# Fitting an antibody Fv to a lysine on an HTH cro/C1-type domain

A lysine near the end of a helix marks this site on an HTH cro/C1-type domain-containing protein, and both chains of the starting antibody Fv reach it. Nothing here is measured in a lab: the structures and the effect of every swap are computed.

Target sequence: METFEKNLKALRKSRNLSLQELATRLNKNYNVKFSKTSIDRWERGESSPSMDHASALAHFFGISLDELSGIKEMKEKEPITLAAHLEGELKQEDVDYIMSLIDRFKKEDK

Starting Fv: VH: EVQLQESGPSLVKPSQTLSLTCSVTGDSISSQVWNWIRKFPGNKLEYMGYINLYGKTYYNPSLESRISITRDTSKNQYYLQLNSVTTEDTATYFCAREDIILGMDYWGQGTTLTVSS VL: QAVVTQESALTTSPGETVTLTCRSSTGAVGDVEDVNWVQEKPDHLFTGLIGGTSNRFPGVPARFSGSLIGDKAALTITGAQTEDEAIYFCALFIKNVYVFGGGTKLTVL

Computed backbone of the complex, before any changes:
Amino acid sequence: METFEKNLKALRKSRNLSLQELATRLNKNYNVKFSKTSIDRWERGESSPSMDHASALAHFFGISLDELSGIKEMKEKEPITLAAHLEGELKQEDVDYIMSLIDRFKKEDK
Amino acid sequence: EVQLQESGPSLVKPSQTLSLTCSVTGDSISSQVWNWIRKFPGNKLEYMGYINLYGKTYYNPSLESRISITRDTSKNQYYLQLNSVTTEDTATYFCAREDIILGMDYWGQGTTLTVSS
Amino acid sequence: QAVVTQESALTTSPGETVTLTCRSSTGAVGDVEDVNWVQEKPDHLFTGLIGGTSNRFPGVPARFSGSLIGDKAALTITGAQTEDEAIYFCALFIKNVYVFGGGTKLTVL
């Protein structure tokens, strides 16, 4: 069973982001304010994000609110996120090739 | 692949307004953070500011009274406007994408602006 | 205001390991909120290398790695190659703006 707290921590770790780096990226990208202290408390289950914070987190990680909350199983949605997950299991040149194919298909869909 | 291309005048007179365009292909302007950076003669880079996914801007305090960054999502372009230029604004100007997860990954080729009377 | 300091120049040889560093004038841990490493090759060819402390961008060779050493950001090239000869900039994100270092000219002889 996946919980919001575990999902948030797993997502942050999978992108190789510290608490401060995640807060900084979120503050740059969105109009809602984040702090590393708040994210840390959310990851430990000591508090819950507002709907605005949860919506920004879901958008940042490329998942639905249901997936973030643990109601629905998470799926890979971002090619860059996929590359990050595969980096330790594939040679970098193979990851690069896969990413180039993804970019090509994304262009063709437009 | 993502490509950025700066365009604008190469020469501007002191006290005029500099206006530059960054044209983006291979990505949507609404999906990332977009930066302006300039490189002065010598090896000095100065960060100018960014526009985020929702059109919110942040500017280097040193430029805050003179700078404006805007975008047109229908043309997939974003813009730099710098008012009241002086010879100290002579530089090569770059636009750069900042991937929301990774960081500043793609840069344009730069456009050189000379401010001279 | 913050000043970001890098080595002005470093020389290495093919196959050697070299580490470039990047430090804020304040030295304050809480003031540096994000890091980027960027490579400049001739004709103003800028390419992002690393975002955050250690996230290597897709397509960047595995010999490039990022880390923190004390209050400094570090870029390490393990097994330098001749094509790595370039100028390397760090940018430290502080209070909603990047502050660029002066760049390190890396020569590979």
């Amino acid at each position: 069973m996946e919980t919001f707290e575990k999902n948030l921590k797993a997502l942050r770790k999978s992108r190789n982001l510290s608490l401060q780096e995640l807060a900084t990226r979120l503050n740059k990208n969105y109009n809602v304010k984040f702090s590393k202290t708040s994210i840390d408390r959310w990851e430990r289950g000591e508090s819950s994000p507002s709907m605005d914070h949860a919506s920004a987190l879901a958008h940042f990680f490329g998942i639905s609110l249901d997936e973030l909350s643990g109601i629905k199983e998470m799926k890979e949605k971002e090619p860059i996120t996929l590359a990050a997950h595969l980096e330790g299991e594939l040679k970098q040149e193979d990851v690069d090739y896969i990413m180039s194919l993804i970019d090509r298909f994304k262009k063709e869909d437009k | 692949e993502v490509q950025l291309q700066e365009s604008g005048p190469s020469l501007v007179k002191p006290s005029q307004t500099l206006s530059l365009t960054c044209s983006v292909t291979g990505d949507s302007i609404s999906s990332q953070v977009w930066n302006w950076i300039r490189k002065f003669p010598g090896n000095k880079l100065e960060y100018m500011g960014y526009i985020n996914l929702y059109g919110k801007t942040y500017y280097n305090p040193s430029l805050e009274s003179r700078i404006s960054i805007t975008r047109d999502t229908s043309k997939n372009q974003y813009y730099l406007q710098l008012n009241s230029v002086t010879t100290e604004d002579t530089a090569t100007y770059f636009c750069a994408r900042e991937d929301i997860i990774l960081g500043m990954d793609y840069w344009g080729q730069g456009t050189t602006l000379t401010v001279s009377s | 205001q913050a000043v970001v300091t890098q080595e002005s120049a470093l020389t290495t040889s093919p196959g050697e390991t070299v580490t470039l560093t990047c430090r804020s004038s304040t030295g304050a841990v809480g003031d540096v909120e994000d890091v980027n490493w960027v490579q400049e090759k001739p004709d103003h060819l800028f390419t992002g290398l690393i975002g955050g402390t250690s996230n290597r961008f897709p397509g960047v060779p595995a010999r490039f790695s990022g880390s923190l050493i004390g209050d400094k950001a570090a870029l390490t090239i393990t097994g330098a190659q001749t094509e790595d000869e370039a100028i390397y900039f760090c940018a430290l994100f502080i209070k909603n703006v990047y502050v660029f270092g002066g760049g390190t000219k890396l020569t590979v002889l």

Numbering is sequential along each chain, with no antibody scheme. Binder residues are marked VH or VL, and unmarked residues are the target's. The lysine is Lys28, which shares its helix with Glu21, Thr24, Arg25 and Asn29, ahead of a loop carrying Tyr30 and Asn31. Each variant is compared with the baseline, the best design so far.

## 1. VH L53I

VH Leu53, in CDR-H2, rests against Asn29. With isoleucine, predicted binding is essentially unchanged, and the baseline stays. The new side chain also reaches Tyr30, as does VH Ile100, which gives up a backbone hydrogen bond to Asn29. These small shifts may cancel.

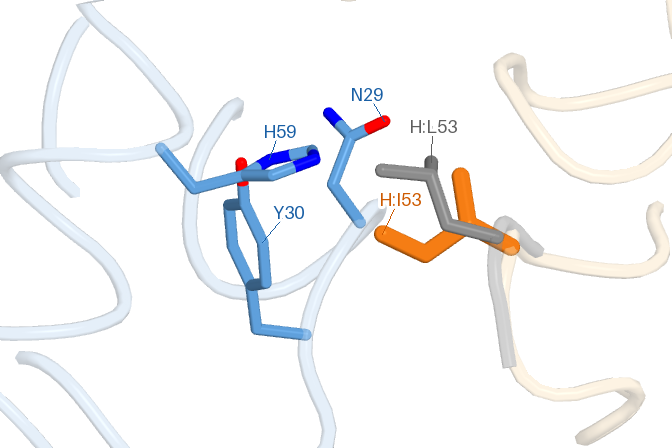
VH L53I beside Asn29, Tyr30 and His59, with the old side chain gray, the new one orange and target residues blue. In every panel, a dashed line is a polar contact in that particular model; the description keeps to bonds found in a majority of the models.

## 2. VL D34Y

VL Asp34, in CDR-L1, forms a salt bridge with Arg25 but lies close to the like-charged Glu21. The swap is predicted to strengthen binding greatly and becomes the baseline.

Tyrosine lies across Glu21, Thr24 and Arg25. Relieving the repulsion while covering more of the helix probably outweighs the lost salt bridge. Nearby, VH Asn35 and VH Tyr47 gain hydrogen bonds to Lys28, though a few others disappear elsewhere.

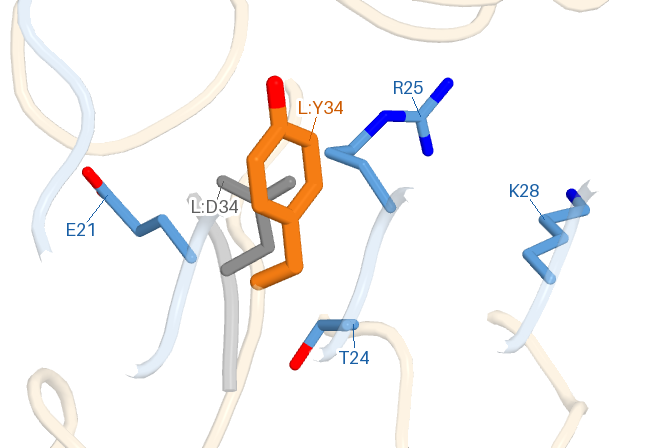
VL D34Y with Glu21, Thr24, Arg25 and Lys28.

## 3. VH Y54D + VH K56Y + VH E98D + VL N96E

In CDR-H2, VH Tyr54 contacts Tyr30 and Asn31, and VH Lys56 lies against Asn31. VH Glu98, in CDR-H3, pairs with both Arg25 and Lys28, while VL Asn96, in CDR-L3, has no stable contact. Together the swaps are predicted to strengthen binding, and all four are carried forward.

VH Asp54 hydrogen-bonds to the Asn31 backbone, and VH Tyr56 packs against that residue. VH Asp98 keeps both salt bridges with a shorter side chain, and VL Glu96 grazes Asn27. A closer fit around Asn31 may help, but no single swap can be credited.

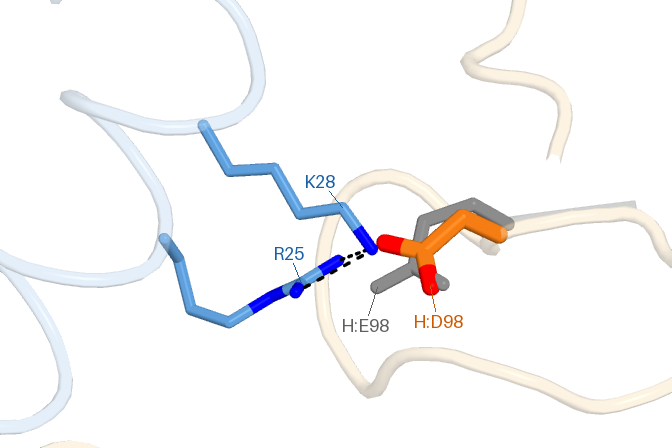
VH E98D with Arg25 and Lys28.

## 4. VH Y58I + VL S54A

VH Tyr58, in CDR-H2, hydrogen-bonds to Asn31, and VL Ser54, in CDR-L2, to Asn16. Predicted binding holds about level, so neither swap is kept. The isoleucine has no lasting contact and the alanine only brushes Asn16. Both bonds seem dispensable, perhaps because water satisfies these groups just as well.

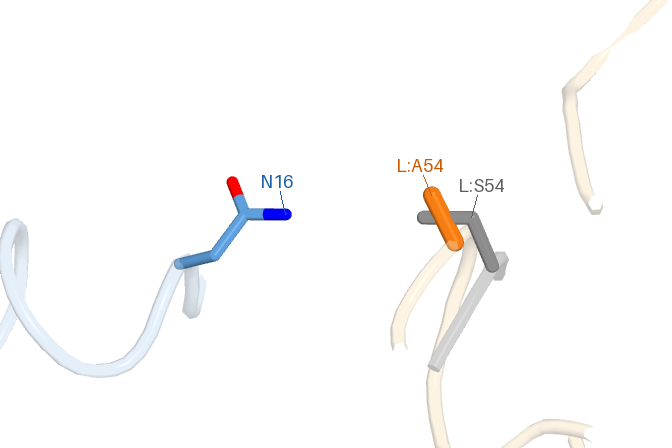
VL S54A next to Asn16.

## 5. VH I100L + VH G103R

In CDR-H3, VH Ile100 packs against Phe60 and hydrogen-bonds through its backbone to Arg25 and Asn29. VH Gly103 just reaches Arg25. This pair is predicted to weaken binding severely and is dropped.

No reliable binding pose emerges. An arginine near Arg25 could bring crowding and repulsion, or leucine could reshape the loop, and the two cannot be separated.

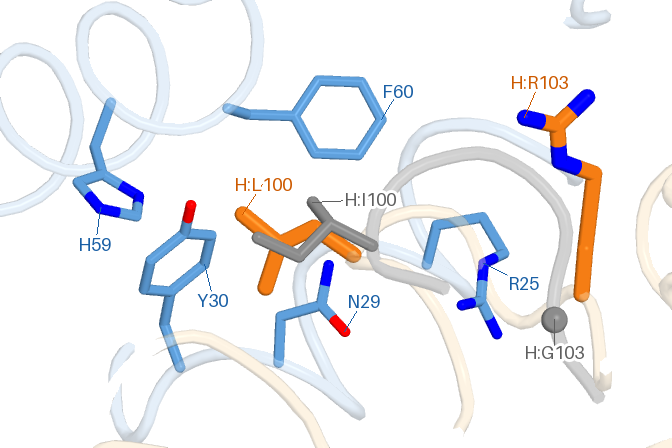
VH I100L + VH G103R laid onto the baseline pose, with Arg25, Asn29, Tyr30, His59 and Phe60.

## 6. VH L53I + VL Y98V

VH Leu53 now contacts Asn29 and Tyr30 and shares a backbone hydrogen bond with Asn29. VL Tyr98, in CDR-L3, only skims Arg25 and Lys28. The variant is predicted to strengthen binding and takes over as the baseline.

Isoleucine keeps the leucine's contacts, while valine makes no stable ones. Lys28 loses VH Tyr47 and VL Phe93 as partners, and VL Glu33 shifts from Thr24 to Gln20. These contacts do not explain the gain. VH L53I alone was neutral, which hints at the valine, but that was on a different baseline.

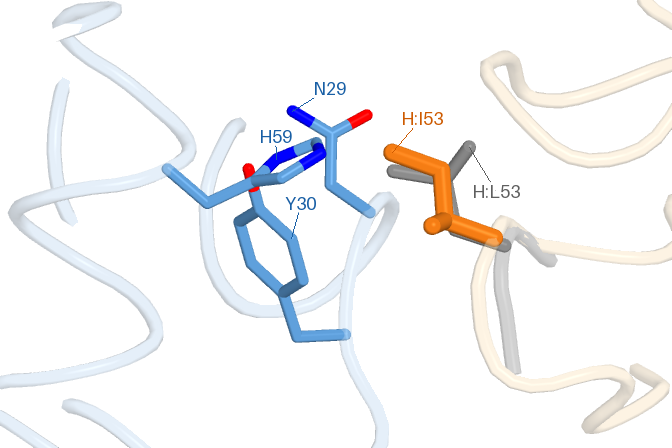
VH L53I with Asn29, Tyr30 and His59.

## 7. VL E33Q

VL Glu33, in CDR-L1, leans on Gln20. Removing its charge makes little difference to predicted binding, and the baseline stands. Glutamine touches both Gln20 and Thr24, so the position appears not to need an acid.

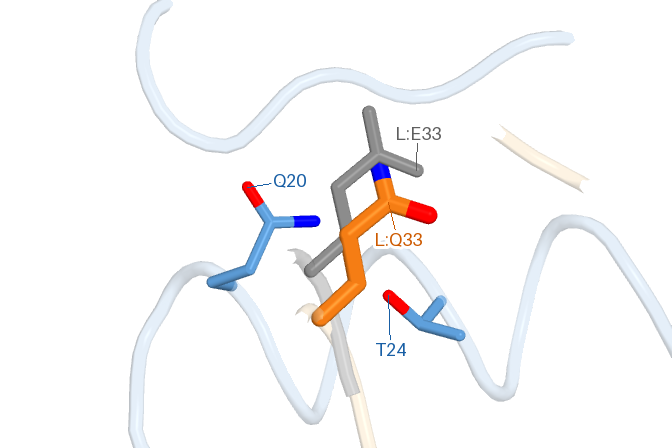
VL E33Q alongside Gln20 and Thr24.

## 8. VH N35F + VH I53H

VH Asn35, in CDR-H1, hydrogen-bonds to Lys28, and VH Ile53 sits against Asn29 and Tyr30. The two swaps are predicted to weaken binding sharply and are discarded.

Phenylalanine contacts Lys28 but offers its amino group no oxygen. Histidine still bonds to the Asn29 backbone, but packs against Tyr30 and His59. VH Val33 and VH Asn52 both lose contacts with Lys28, suggesting that one or both rings disturb the fit around the lysine.

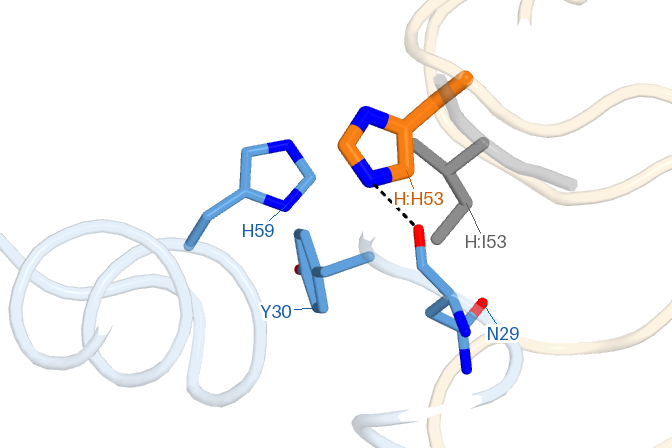
VH I53H among Asn29, Tyr30 and His59.

## 9. VH V33A + VL Y34D

VH Val33, in CDR-H1, packs against Lys28 and Asn29, and VL Tyr34 covers Glu21, Thr24 and Arg25. The combination is predicted to weaken binding, so the baseline remains.

Alanine scarcely reaches Asn29. Aspartate restores the Arg25 salt bridge along with the unfavorable approach to Glu21. That agrees with variant 2, although lost valine packing may contribute too.

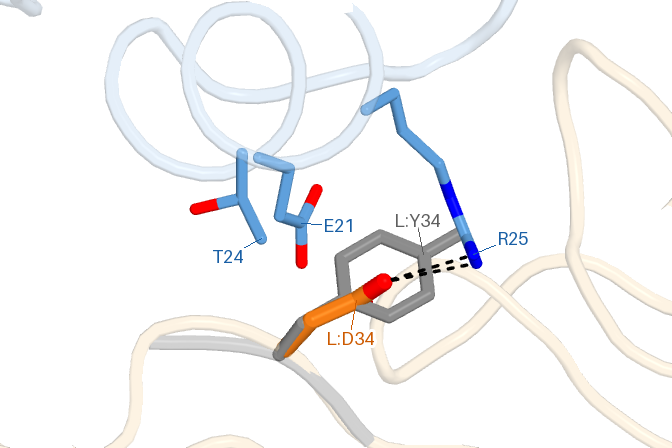
VL Y34D with Glu21, Thr24 and Arg25, the baseline binder laid onto the new pose.

## 10. VH Y50I + VH I53R + VH D98E + VL Y34T

VH Tyr50, in CDR-H2, lies against Lys28, and VH Ile53 against Asn29 and Tyr30. VH Asp98 bridges Arg25 and Lys28, and VL Tyr34 spans Glu21, Thr24 and Arg25. Changing all four is predicted to weaken binding drastically, and none is retained.

The Fv finds no convincing pose. Losing two rings from the helix, or adding a charge at VH 53, could be responsible. Glutamate at VH 98 is a less likely cause, since earlier baselines carry it.

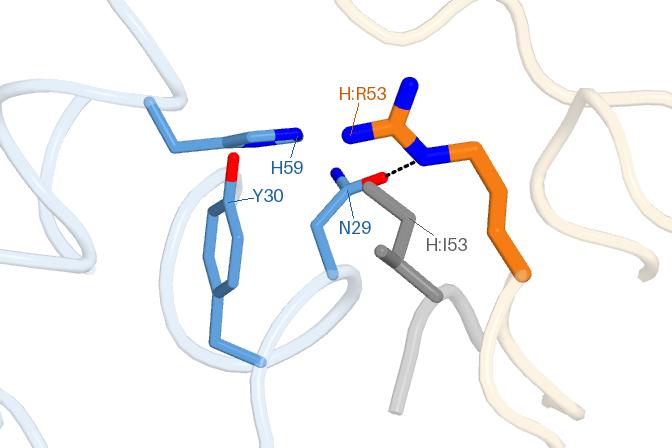
VH I53R near Asn29, Tyr30 and His59.

## 11. VH Y56F

VH Tyr56 packs against Asn31. Phenylalanine leaves predicted binding about where it was, and the tyrosine stays. The ring keeps its contact, although VH Asp54 no longer packs on Asn31. The hydroxyl appears to add little.

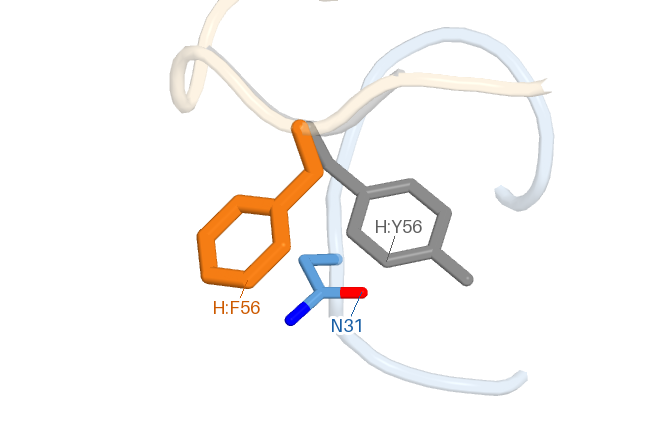
VH Y56F against Asn31.

## 12. VH Y56D

The same VH tyrosine, resting on Asn31, now becomes aspartate. This is predicted to weaken binding greatly and is rejected.

No dependable pose remains. Lysine, tyrosine and phenylalanine all pack here, so aspartate may be too short, or its charge may be unwelcome so near VH Asp54.

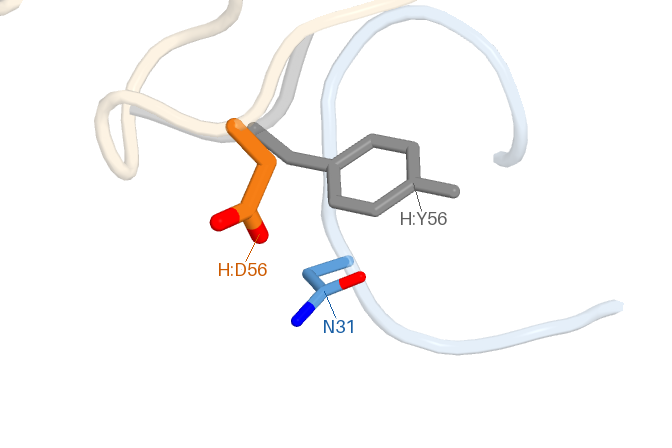
VH Y56D laid onto the baseline pose, with Asn31.

## 13. VH V33S + VH N52D + VH D98N + VL Y34E

VH Val33 contacts Lys28 and Asn29, and VH Asn52, in CDR-H2, hydrogen-bonds to the backbone of Lys28 and Tyr30. VH Asp98 holds its two salt bridges, and VL Tyr34 lies over Glu21, Thr24 and Arg25. The set is predicted to weaken binding heavily, leaving the baseline in place.

With the pose uncertain, only general chemistry offers reasons. Aspartate at VH 52 cannot donate hydrogen bonds to backbone carbonyls, asparagine at VH 98 cannot form salt bridges, and glutamate at VL 34 returns an acid to Glu21. Any of these could matter.

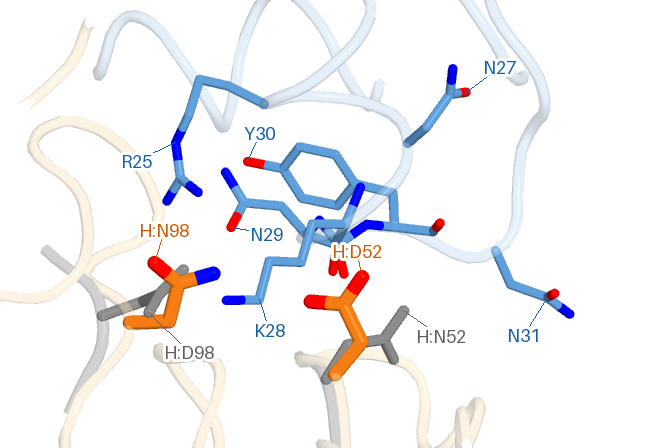
VH N52D + VH D98N laid onto the baseline pose, with Arg25, Asn27, Lys28, Asn29, Tyr30 and Asn31.

## 14. VH Y50S + VH D99E

VH Tyr50 flanks Lys28, and the backbone of VH Asp99, in CDR-H3, hydrogen-bonds to Arg25. These swaps are predicted to weaken binding substantially and are set aside.

The Fv adopts a different pose, in which neither new residue holds a contact. The ring may help seat the lysine, as variant 10 also suggests, but it is never changed alone.

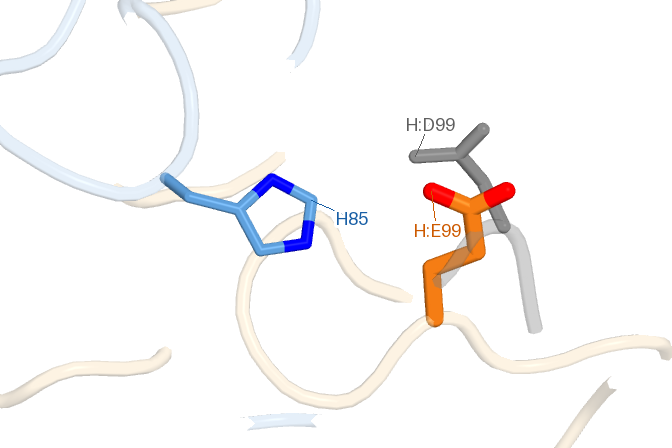
VH D99E with His85, the baseline binder laid onto the new pose.

## 15. VH Y56N + VH D98E + VH I101Y + VL Y34M

VH Tyr56 contacts Asn31, and VH Asp98 pairs with Arg25 and Lys28. VH Ile101, in CDR-H3, packs against Arg15 and Phe60, and VL Tyr34 against Glu21, Thr24 and Arg25. The variant is predicted to weaken binding by a wide margin and is not adopted.

Asparagine and methionine keep their predecessors' partners, but glutamate bridges only Lys28, and the new tyrosine trades Phe60 for Ile80. Arg25 also loses its hydrogen bonds to the backbone of VH Asp99 and VH Ile100. CDR-H3 seems to loosen around the arginine, though the responsible swap is unclear.

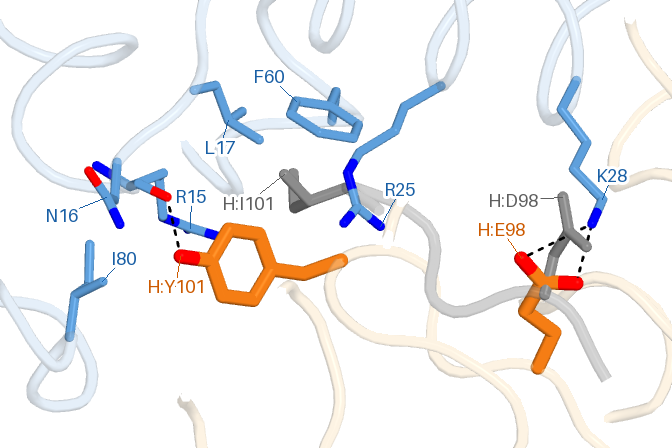
VH I101Y + VH D98E with Arg15, Asn16, Leu17, Arg25, Lys28, Phe60 and Ile80.

## 16. VL S54Y

VL Ser54 hydrogen-bonds to Asn16. Tyrosine is predicted to weaken binding, so serine is kept. The ring hardly meets Asn16. Since alanine also loses that bond in variant 4 with no apparent cost, bulk is the likelier problem.

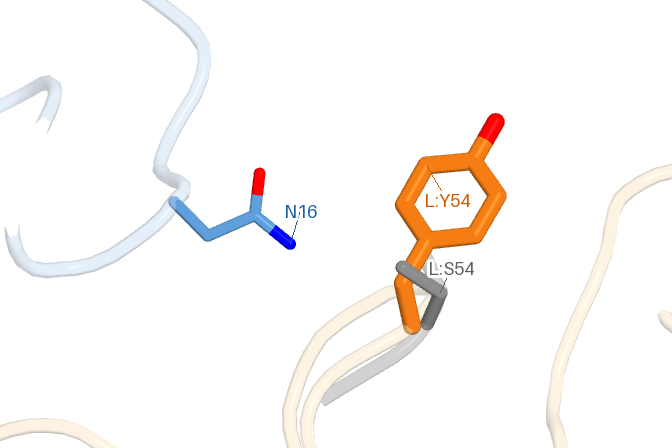
VL S54Y beside Asn16.

## 17. VH N35T

VH Asn35 hydrogen-bonds to Lys28. The swap is predicted to weaken binding, and the baseline holds.

Threonine has no steady contact, and VH Val33 slips off the lysine, although VH Tyr47 regains a hydrogen bond to it. Asparagine probably puts an oxygen at a distance that threonine cannot reach and phenylalanine cannot supply.

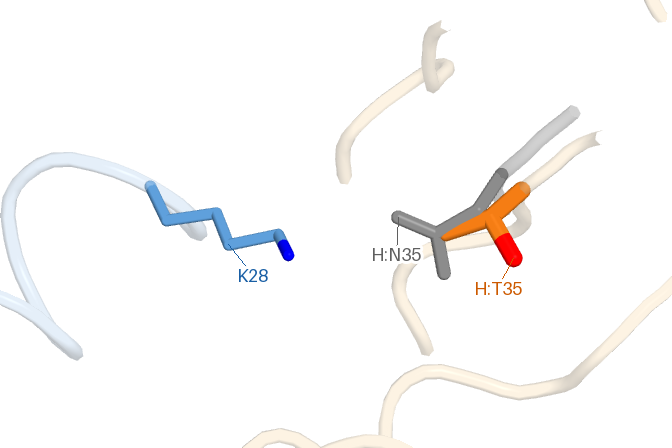
VH N35T near Lys28.

## 18. VH I100E + VL N55R

VH Ile100 contacts Phe60 and bonds through its backbone to Arg25 and Asn29. VL Asn55, in CDR-L2, hydrogen-bonds to Asn16 and to the backbone of Arg15 and Asn16. The pair is predicted to weaken binding severely and is left out.

No trustworthy pose is found. Glutamate would put a charge against Phe60, while arginine could disrupt the hydrogen bonds and repel Arg15. Either might be enough.

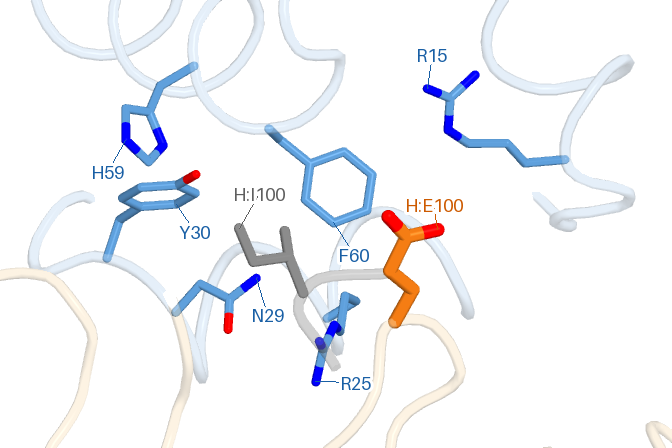
VH I100E with Arg15, Arg25, Asn29, Tyr30, His59 and Phe60.

## The resulting design

The best design is variant 6, which carries VH L53I + Y54D + K56Y + E98D and VL D34Y + N96E + Y98V. It is predicted to bind far more strongly than the starting Fv, through a confidently modelled interface in which VL Glu96 also forms a salt bridge with Lys33.

Final Fv: VH: EVQLQESGPSLVKPSQTLSLTCSVTGDSISSQVWNWIRKFPGNKLEYMGYINIDGYTYYNPSLESRISITRDTSKNQYYLQLNSVTTEDTATYFCARDDIILGMDYWGQGTTLTVSS VL: QAVVTQESALTTSPGETVTLTCRSSTGAVGDVEYVNWVQEKPDHLFTGLIGGTSNRFPGVPARFSGSLIGDKAALTITGAQTEDEAIYFCALFIKEVVVFGGGTKLTVL

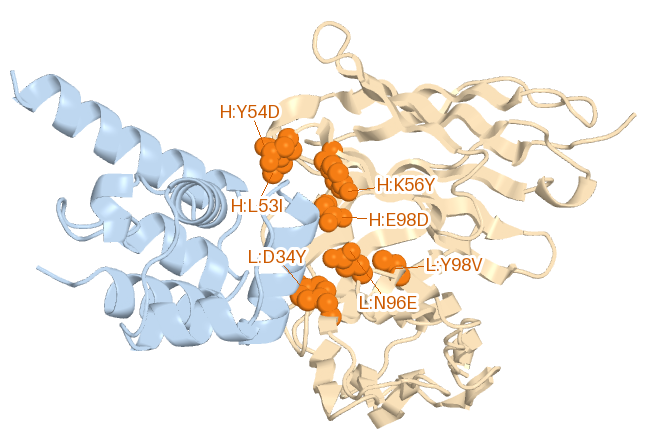
The whole final complex, with the target pale blue, the binder pale orange and side chains that differ from the start as orange spheres.

## What this target wants

The predictions favor a binder built around Lys28 and Arg25. An acid at VH 98 pairs with both, VH Asn35 supplies a hydrogen bond to the lysine, and VH Val33 and VH Tyr50 flank it. The CDR-H3 backbone holds Arg25, while VH Ile100 and VH Ile101 cover Phe60. VH Asn52 and VL Asn55 bond to the target's backbone. Most of these roles are inferred from contacts and combined swaps.

The clearest single-swap preferences are tyrosine at VL 34, spanning Glu21, Thr24 and Arg25, asparagine at VH 35, and an aromatic ring at VH 56, against Asn31. VL 33 accepts glutamate or glutamine, VH 53 accepts leucine or isoleucine, and VL 54 is best kept small.

The predictions argue against an acid beside Glu21, even one that gains a salt bridge. They also disfavor aspartate at VH 56, a bulky ring at VL 54, and changes that strip partners from Lys28 or Arg25.